# Mutating a minibinder against a BTB domain-containing protein

The target is a BTB domain-containing protein from Herpotrichiellaceae.

Target sequence: MATIDIDPVGDLVIEIEDERLRISSKVLSLASPVFGAMLSSGFKEGSLQTVEDNPRIIPLPEDDLEAFKLICKIIHFQLDQIPQELKIDSLENLALVCDKYQCTVAMRHCAALWLQRISDTYLAAELNRQLLVAYLLDLPTAFSDISWRLMQAQAGPFETLPGLTDHPTVPCSLLGW

Starting binder: MSEEEEKREKLIRYNWKAAKRAKKKKKAEGKIITAEDAGEVLIILLAKGYEKDVNLSDEDIDEIVDEV

However plausible they look, the structures and binding effects described here are computed predictions, not measurements.

## 1. Tyrosine in place of Lys27

This candidate is predicted to bind worse than the starting design, which remains the reference. Lys27, in the binder's first helix, has no steady target contact, yet with tyrosine the binder cannot be placed reliably. No lost contact explains the result.

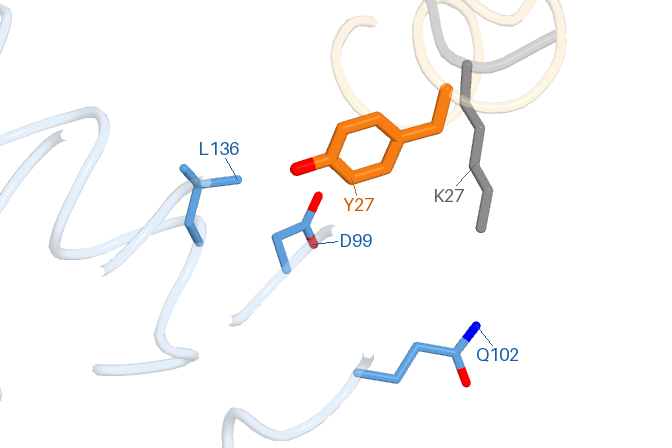
Tyrosine (orange) in place of Lys27 (gray), overlaid on the reference pose, with target Asp99, Gln102 and Leu136 (blue). Throughout, dashed lines are the polar contacts of just the one model drawn; the text goes by what most predictions agree on, which may be fewer bonds.

## 2. Phenylalanine in place of Lys20

The modelled interaction gets weaker, so lysine stays. Binder Lys20, in the first helix, rests against target Tyr135. Two aromatic rings can pair well in principle, but the candidate has no dependable binding geometry in which to check that.

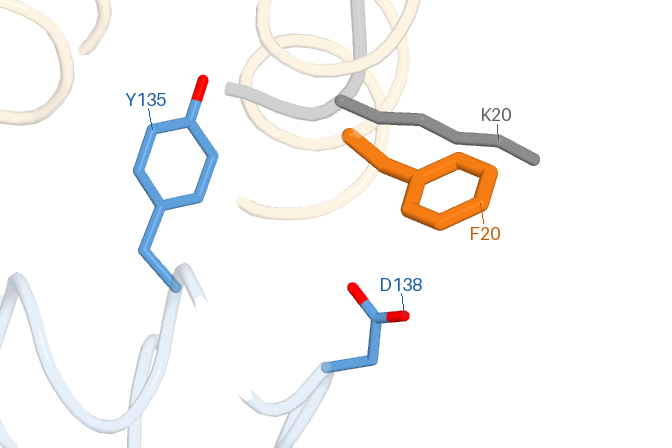
Phenylalanine in place of Lys20, with target Tyr135 and Asp138.

## 3. Leucine in place of Asn15

This mutation is expected to enhance affinity and joins the reference. Binder Asn15, in the first helix, touches target Phe143 and hydrogen-bonds to target Ser147. Leucine gives up the bond but keeps the ring contact, suggesting that nonpolar packing matters more here. Binder Glu4, Lys7 and Ile12 also gain contacts with target Gly176, Trp177 and Phe143, respectively.

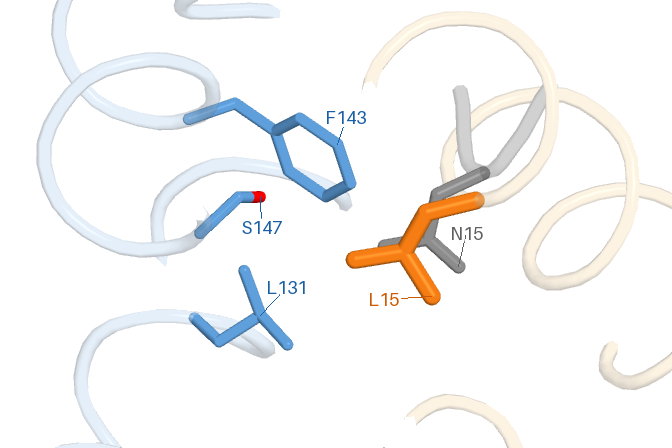
Leucine in place of Asn15, with target Leu131, Phe143 and Ser147.

## 4. Proline in place of Ala47

The candidate is predicted to bind far more weakly and is dropped. Binder Ala47 only grazes target Val170, but it lies within the second helix. Proline lacks the backbone hydrogen-bond donor a helix uses, so distortion may explain why no convincing complex emerges.

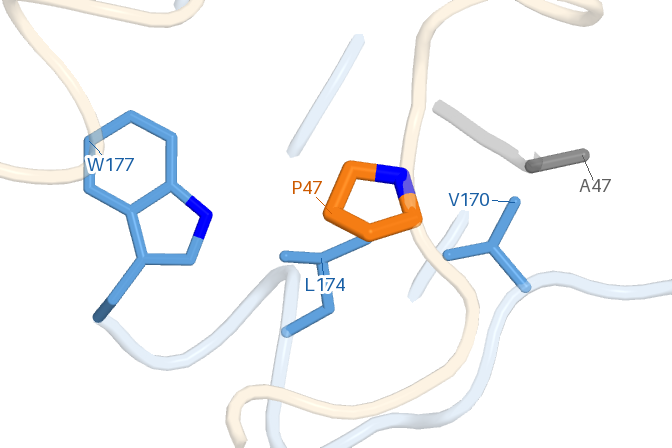
Proline in place of Ala47, overlaid on the reference pose, with target Val170, Leu174 and Trp177.

## 5. Asparagine in place of Asp53

Asparagine is superior by the score and is carried forward alongside Leu15. Neither side chain at this binder loop position makes a lasting target contact. The mutation removes a negative charge with little change in shape, but the contacts do not explain the gain.

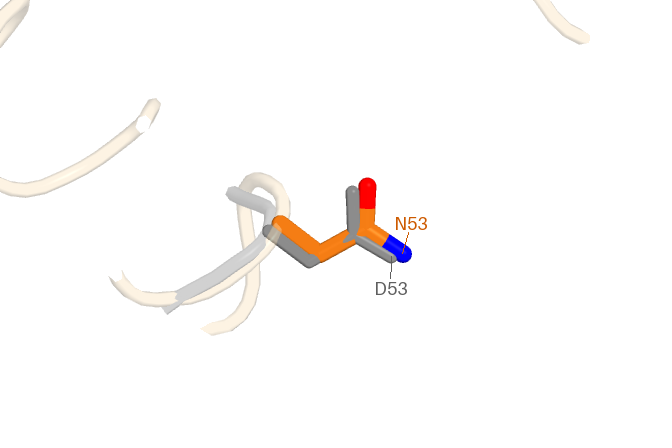
Asparagine in place of Asp53, with no target residue close enough to draw.

## 6. Methionine in place of Lys20

Methionine is expected to reduce affinity sharply and is not kept. Binder Lys20 lies against target Tyr135, whereas this candidate finds no reliable placement. Methionine is also long and flexible, so lysine's charged tip may be what is missing.

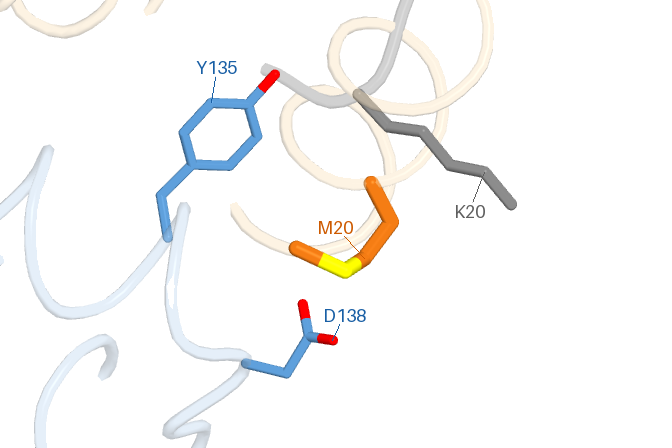
Methionine in place of Lys20, with target Tyr135 and Asp138.

## 7. Lysine in place of Trp16

The modelled interaction gets much weaker, and the reference stands. From the binder's first helix, Trp16 covers target Tyr135, Asp138 and Phe143. With lysine, the bound arrangement becomes uncertain. A thin, charged chain probably cannot replace the broad indole surface, even with an aspartate nearby.

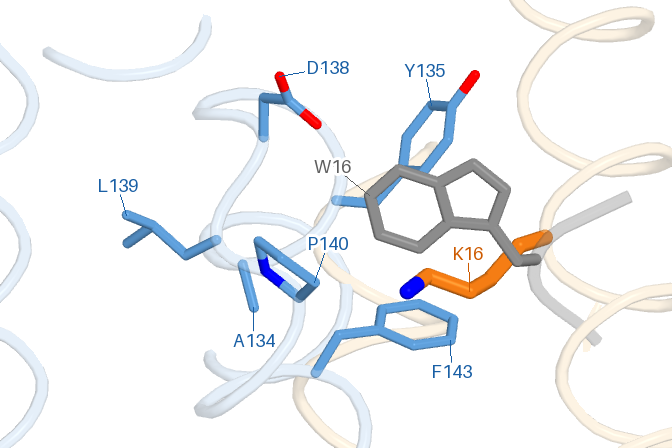
Lysine in place of Trp16, overlaid on the reference pose, with target residues including Tyr135, Asp138 and Phe143.

## 8. Methionine in place of Lys23

This candidate is predicted to bind far worse and is set aside. Binder Lys23, in the first helix, forms a salt bridge with target Asp99 and touches target Tyr135 and Leu136. Methionine retains only Tyr135, and the binder shifts, losing contacts with target Phe143 and Met151. Binder Lys27 takes over the bridge and some new packing appears, but apparently neither makes up for the original anchor.

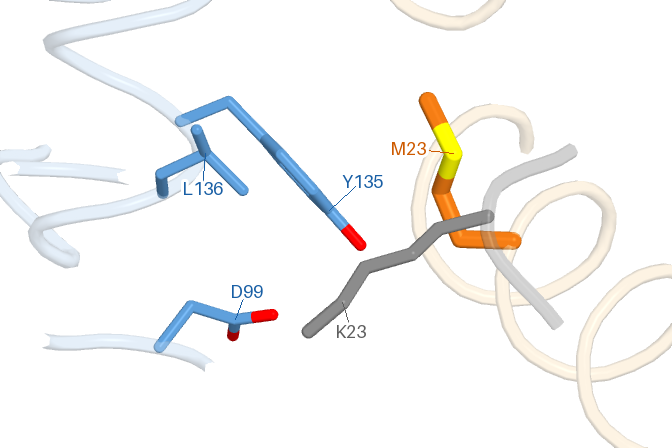
Methionine in place of Lys23, with target Asp99, Tyr135 and Leu136.

## 9. Leucine in place of Lys20

By the score, leucine is far inferior, so the reference keeps Lys20. Its contact with target Tyr135 gives way to a poorly defined complex. Aromatic, flexible and branched nonpolar replacements all lose, which suggests that this position favors charge or polarity.

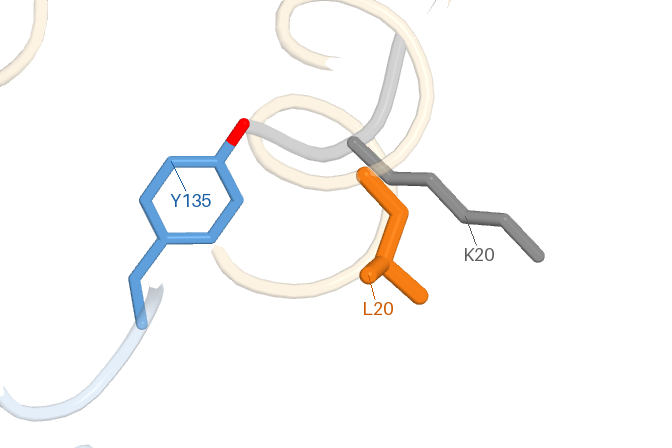
Leucine in place of Lys20, with target Tyr135.

## 10. Phenylalanine in place of Leu15

The mutation is expected to reduce affinity greatly, and leucine stays. In the current reference, binder Leu15 meets target Leu131 and Phe143. Phenylalanine keeps both and adds target Ser147, but binder Ile33 loses target Leu132. The larger ring may gain local contact at the expense of fit elsewhere.

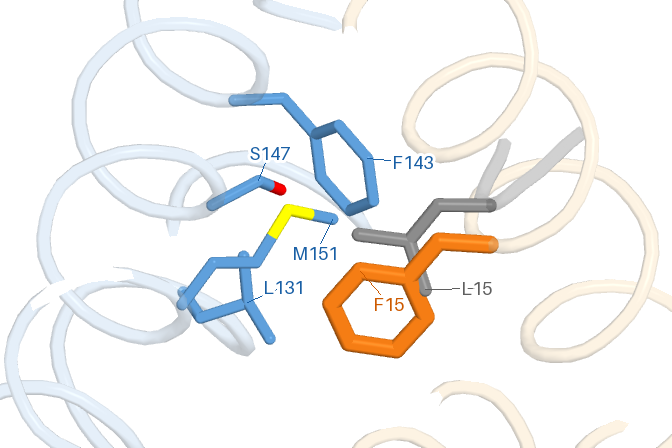
Phenylalanine in place of Leu15, with target Leu131, Phe143, Ser147 and Met151.

## 11. Tyrosine in place of Ala35

With tyrosine, the binder is predicted to bind much more weakly, so alanine remains. Ala35, in the binder's second helix, sits against target Asn128 and Arg129. Tyrosine instead hydrogen-bonds to target Glu92 and the Gly163 backbone, and touches target Glu92, Leu132 and Leu164. These contacts belong to a different binding orientation, probably because the ring cannot fit the original one.

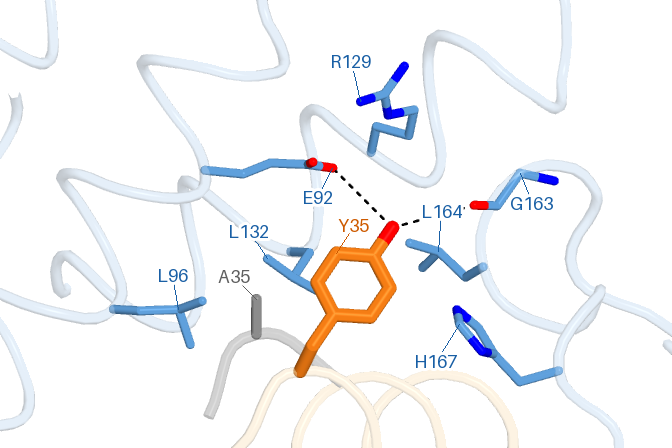
Tyrosine in place of Ala35, with the old binder overlaid on the new pose and target residues including Glu92, Leu132, Gly163 and Leu164.

## 12. Tyrosine in place of Glu5

This candidate is inferior by the score and goes no further. Neither residue, early in the binder's first helix, holds a steady target contact. The binder shifts on the target, though the contacts do not reveal why.

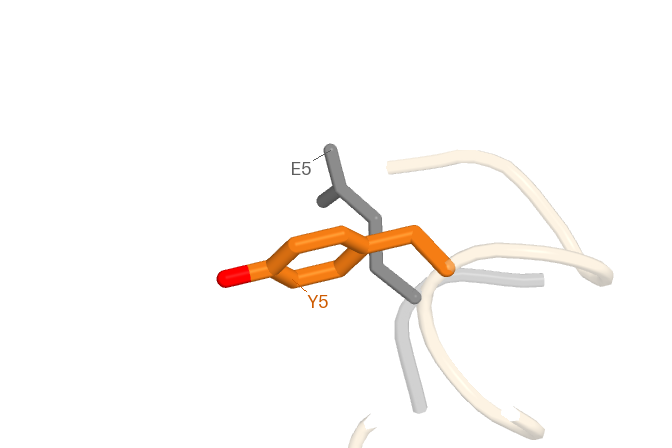
Tyrosine in place of Glu5, with no target residue near enough to show.

## 13. Lysine in place of Glu4

The charge reversal is predicted to bind worse and is discarded. Binder Glu4, near the start of the first helix, contacts target Gly176 and Trp177, while lysine merely brushes target Leu175. Losing this packing at the end of the target chain may account for the decline.

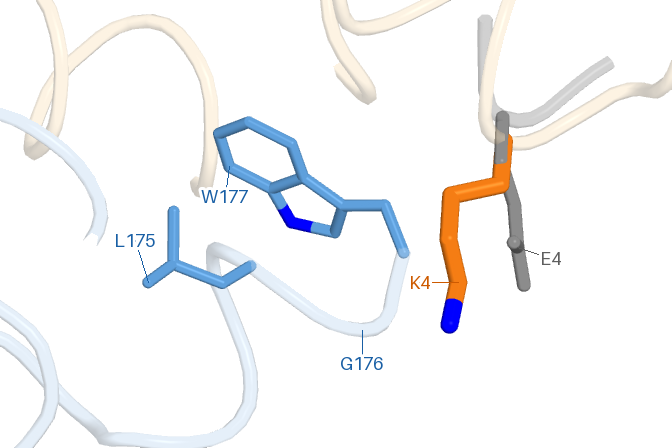
Lysine in place of Glu4, with target Leu175, Gly176 and Trp177.

## 14. Phenylalanine in place of Ala19

This candidate is predicted to bind more tightly and becomes the reference. Binder Ala19, in the first helix, reaches only target Tyr135. Phenylalanine also reaches target Leu131 and Phe143, apparently filling spare hydrophobic space.

Its neighbors adjust. Binder Lys20 trades packing on target Tyr135 for a backbone hydrogen bond with it, binder Lys23 leans on target Asp99 instead of Leu136, and binder Leu15 gives up target Leu131.

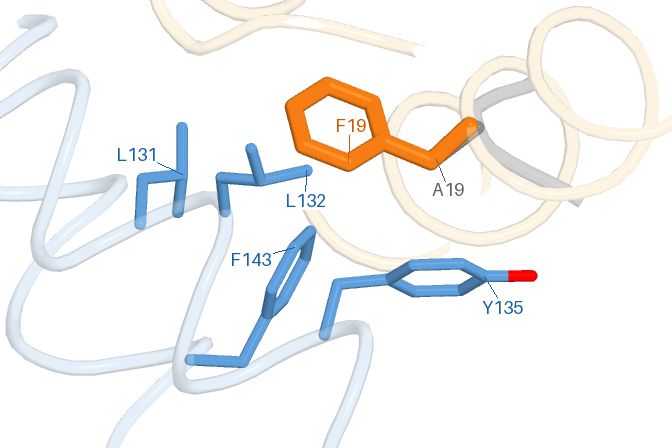
Phenylalanine in place of Ala19, with target Leu131, Leu132, Tyr135 and Phe143.

## 15. Histidine in place of Tyr50

The modelled interaction is essentially unchanged, and tyrosine is retained. Binder Tyr50, in the second helix, lies on target Pro171 and Leu174, whereas histidine meets target Trp177. Binder Glu4 moves from target Gly176 to Leu175, and binder Leu46 loses target Gln154. The exchanges seem to balance.

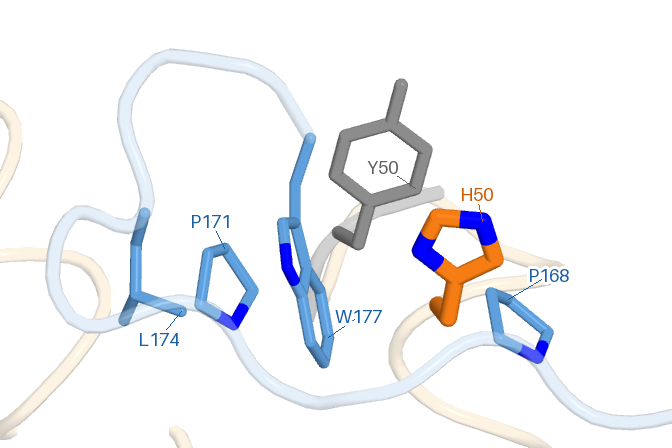
Histidine in place of Tyr50, with target Pro168, Pro171, Leu174 and Trp177.

## 16. Methionine in place of Leu46

Predicted affinity stays about the same, so the reference does too. Binder Leu46, in the second helix, contacts target Met151, Gln154 and Val170. Methionine keeps the first two, while binder Leu42 picks up target Ser147. Either medium-sized nonpolar chain appears adequate.

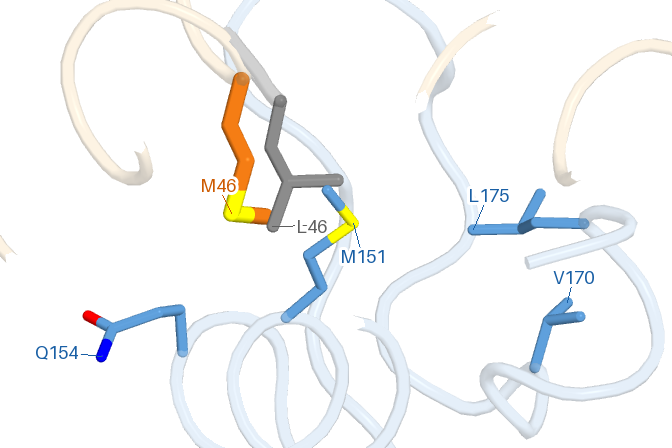
Methionine in place of Leu46, with target Met151, Gln154, Val170 and Leu175.

## 17. Aspartate in place of Phe19

Aspartate is expected to reduce affinity severely and is rejected. Binder Phe19 nestles among target Leu131, Tyr135 and Phe143, and without it no trustworthy complex is found. Aspartate is probably too short to fill that space, and burying its charge would be costly.

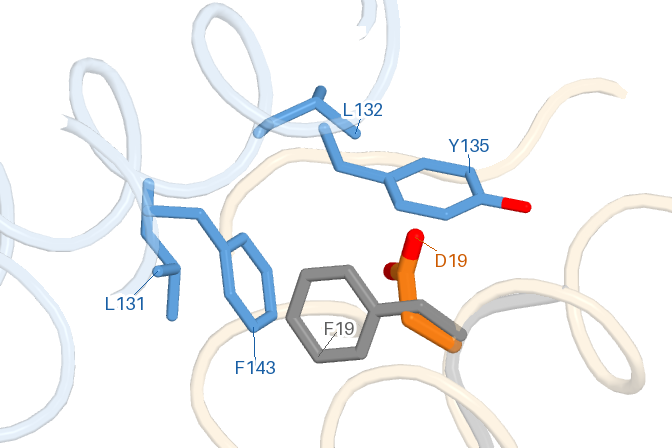
Aspartate in place of Phe19, overlaid on the reference pose, with target Leu131, Leu132, Tyr135 and Phe143.

## The resulting design

The best design is candidate 14, with leucine in place of Asn15, phenylalanine in place of Ala19 and asparagine in place of Asp53. It is predicted to bind far better than the start, and its interface is modelled with confidence.

Final binder: MSEEEEKREKLIRYLWKAFKRAKKKKKAEGKIITAEDAGEVLIILLAKGYEKNVNLSDEDIDEIVDEV

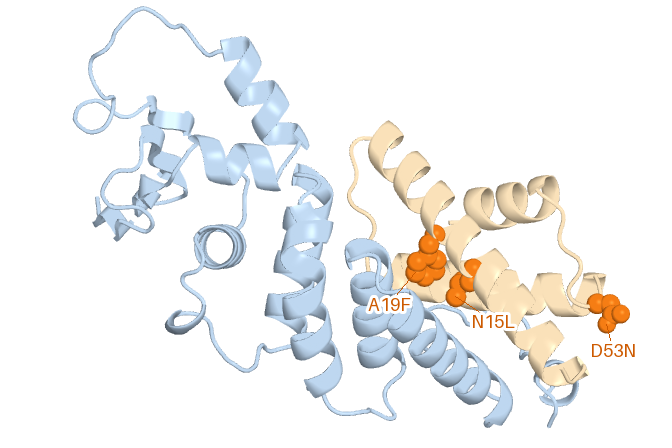
The final complex, with the target pale blue, the binder pale orange, and the side chains of binder Leu15, Phe19 and Asn53 as orange spheres.

## What this target wants from a binder

The predictions favor a nonpolar face on the first helix, set against target Leu131, Tyr135 and Phe143. Size matters at each binder position: leucine suits 15 better than asparagine or phenylalanine, tryptophan suits 16, and phenylalanine suits 19. Beside this patch, they favor binder Lys20 next to target Tyr135 and binder Lys23 paired with target Asp99.

On the second helix, the models prefer small Ala35 against target Asn128 and Arg129. Binder position 46 accepts leucine or methionine, and 50 accepts tyrosine or histidine. Binder Leu42 and Ile43 add packing around target Met151 and Leu161, though neither is varied. Elsewhere in the binder, Glu4 is preferred to lysine, and Asn53 helps for reasons the contacts leave open.

The predictions disfavor a charge at binder position 16 or 19, nonpolar replacements at 20 or 23, bulky rings at 15 or 35, and proline at 47. Extra contacts alone are a poor guide, particularly when they come with a displaced binder.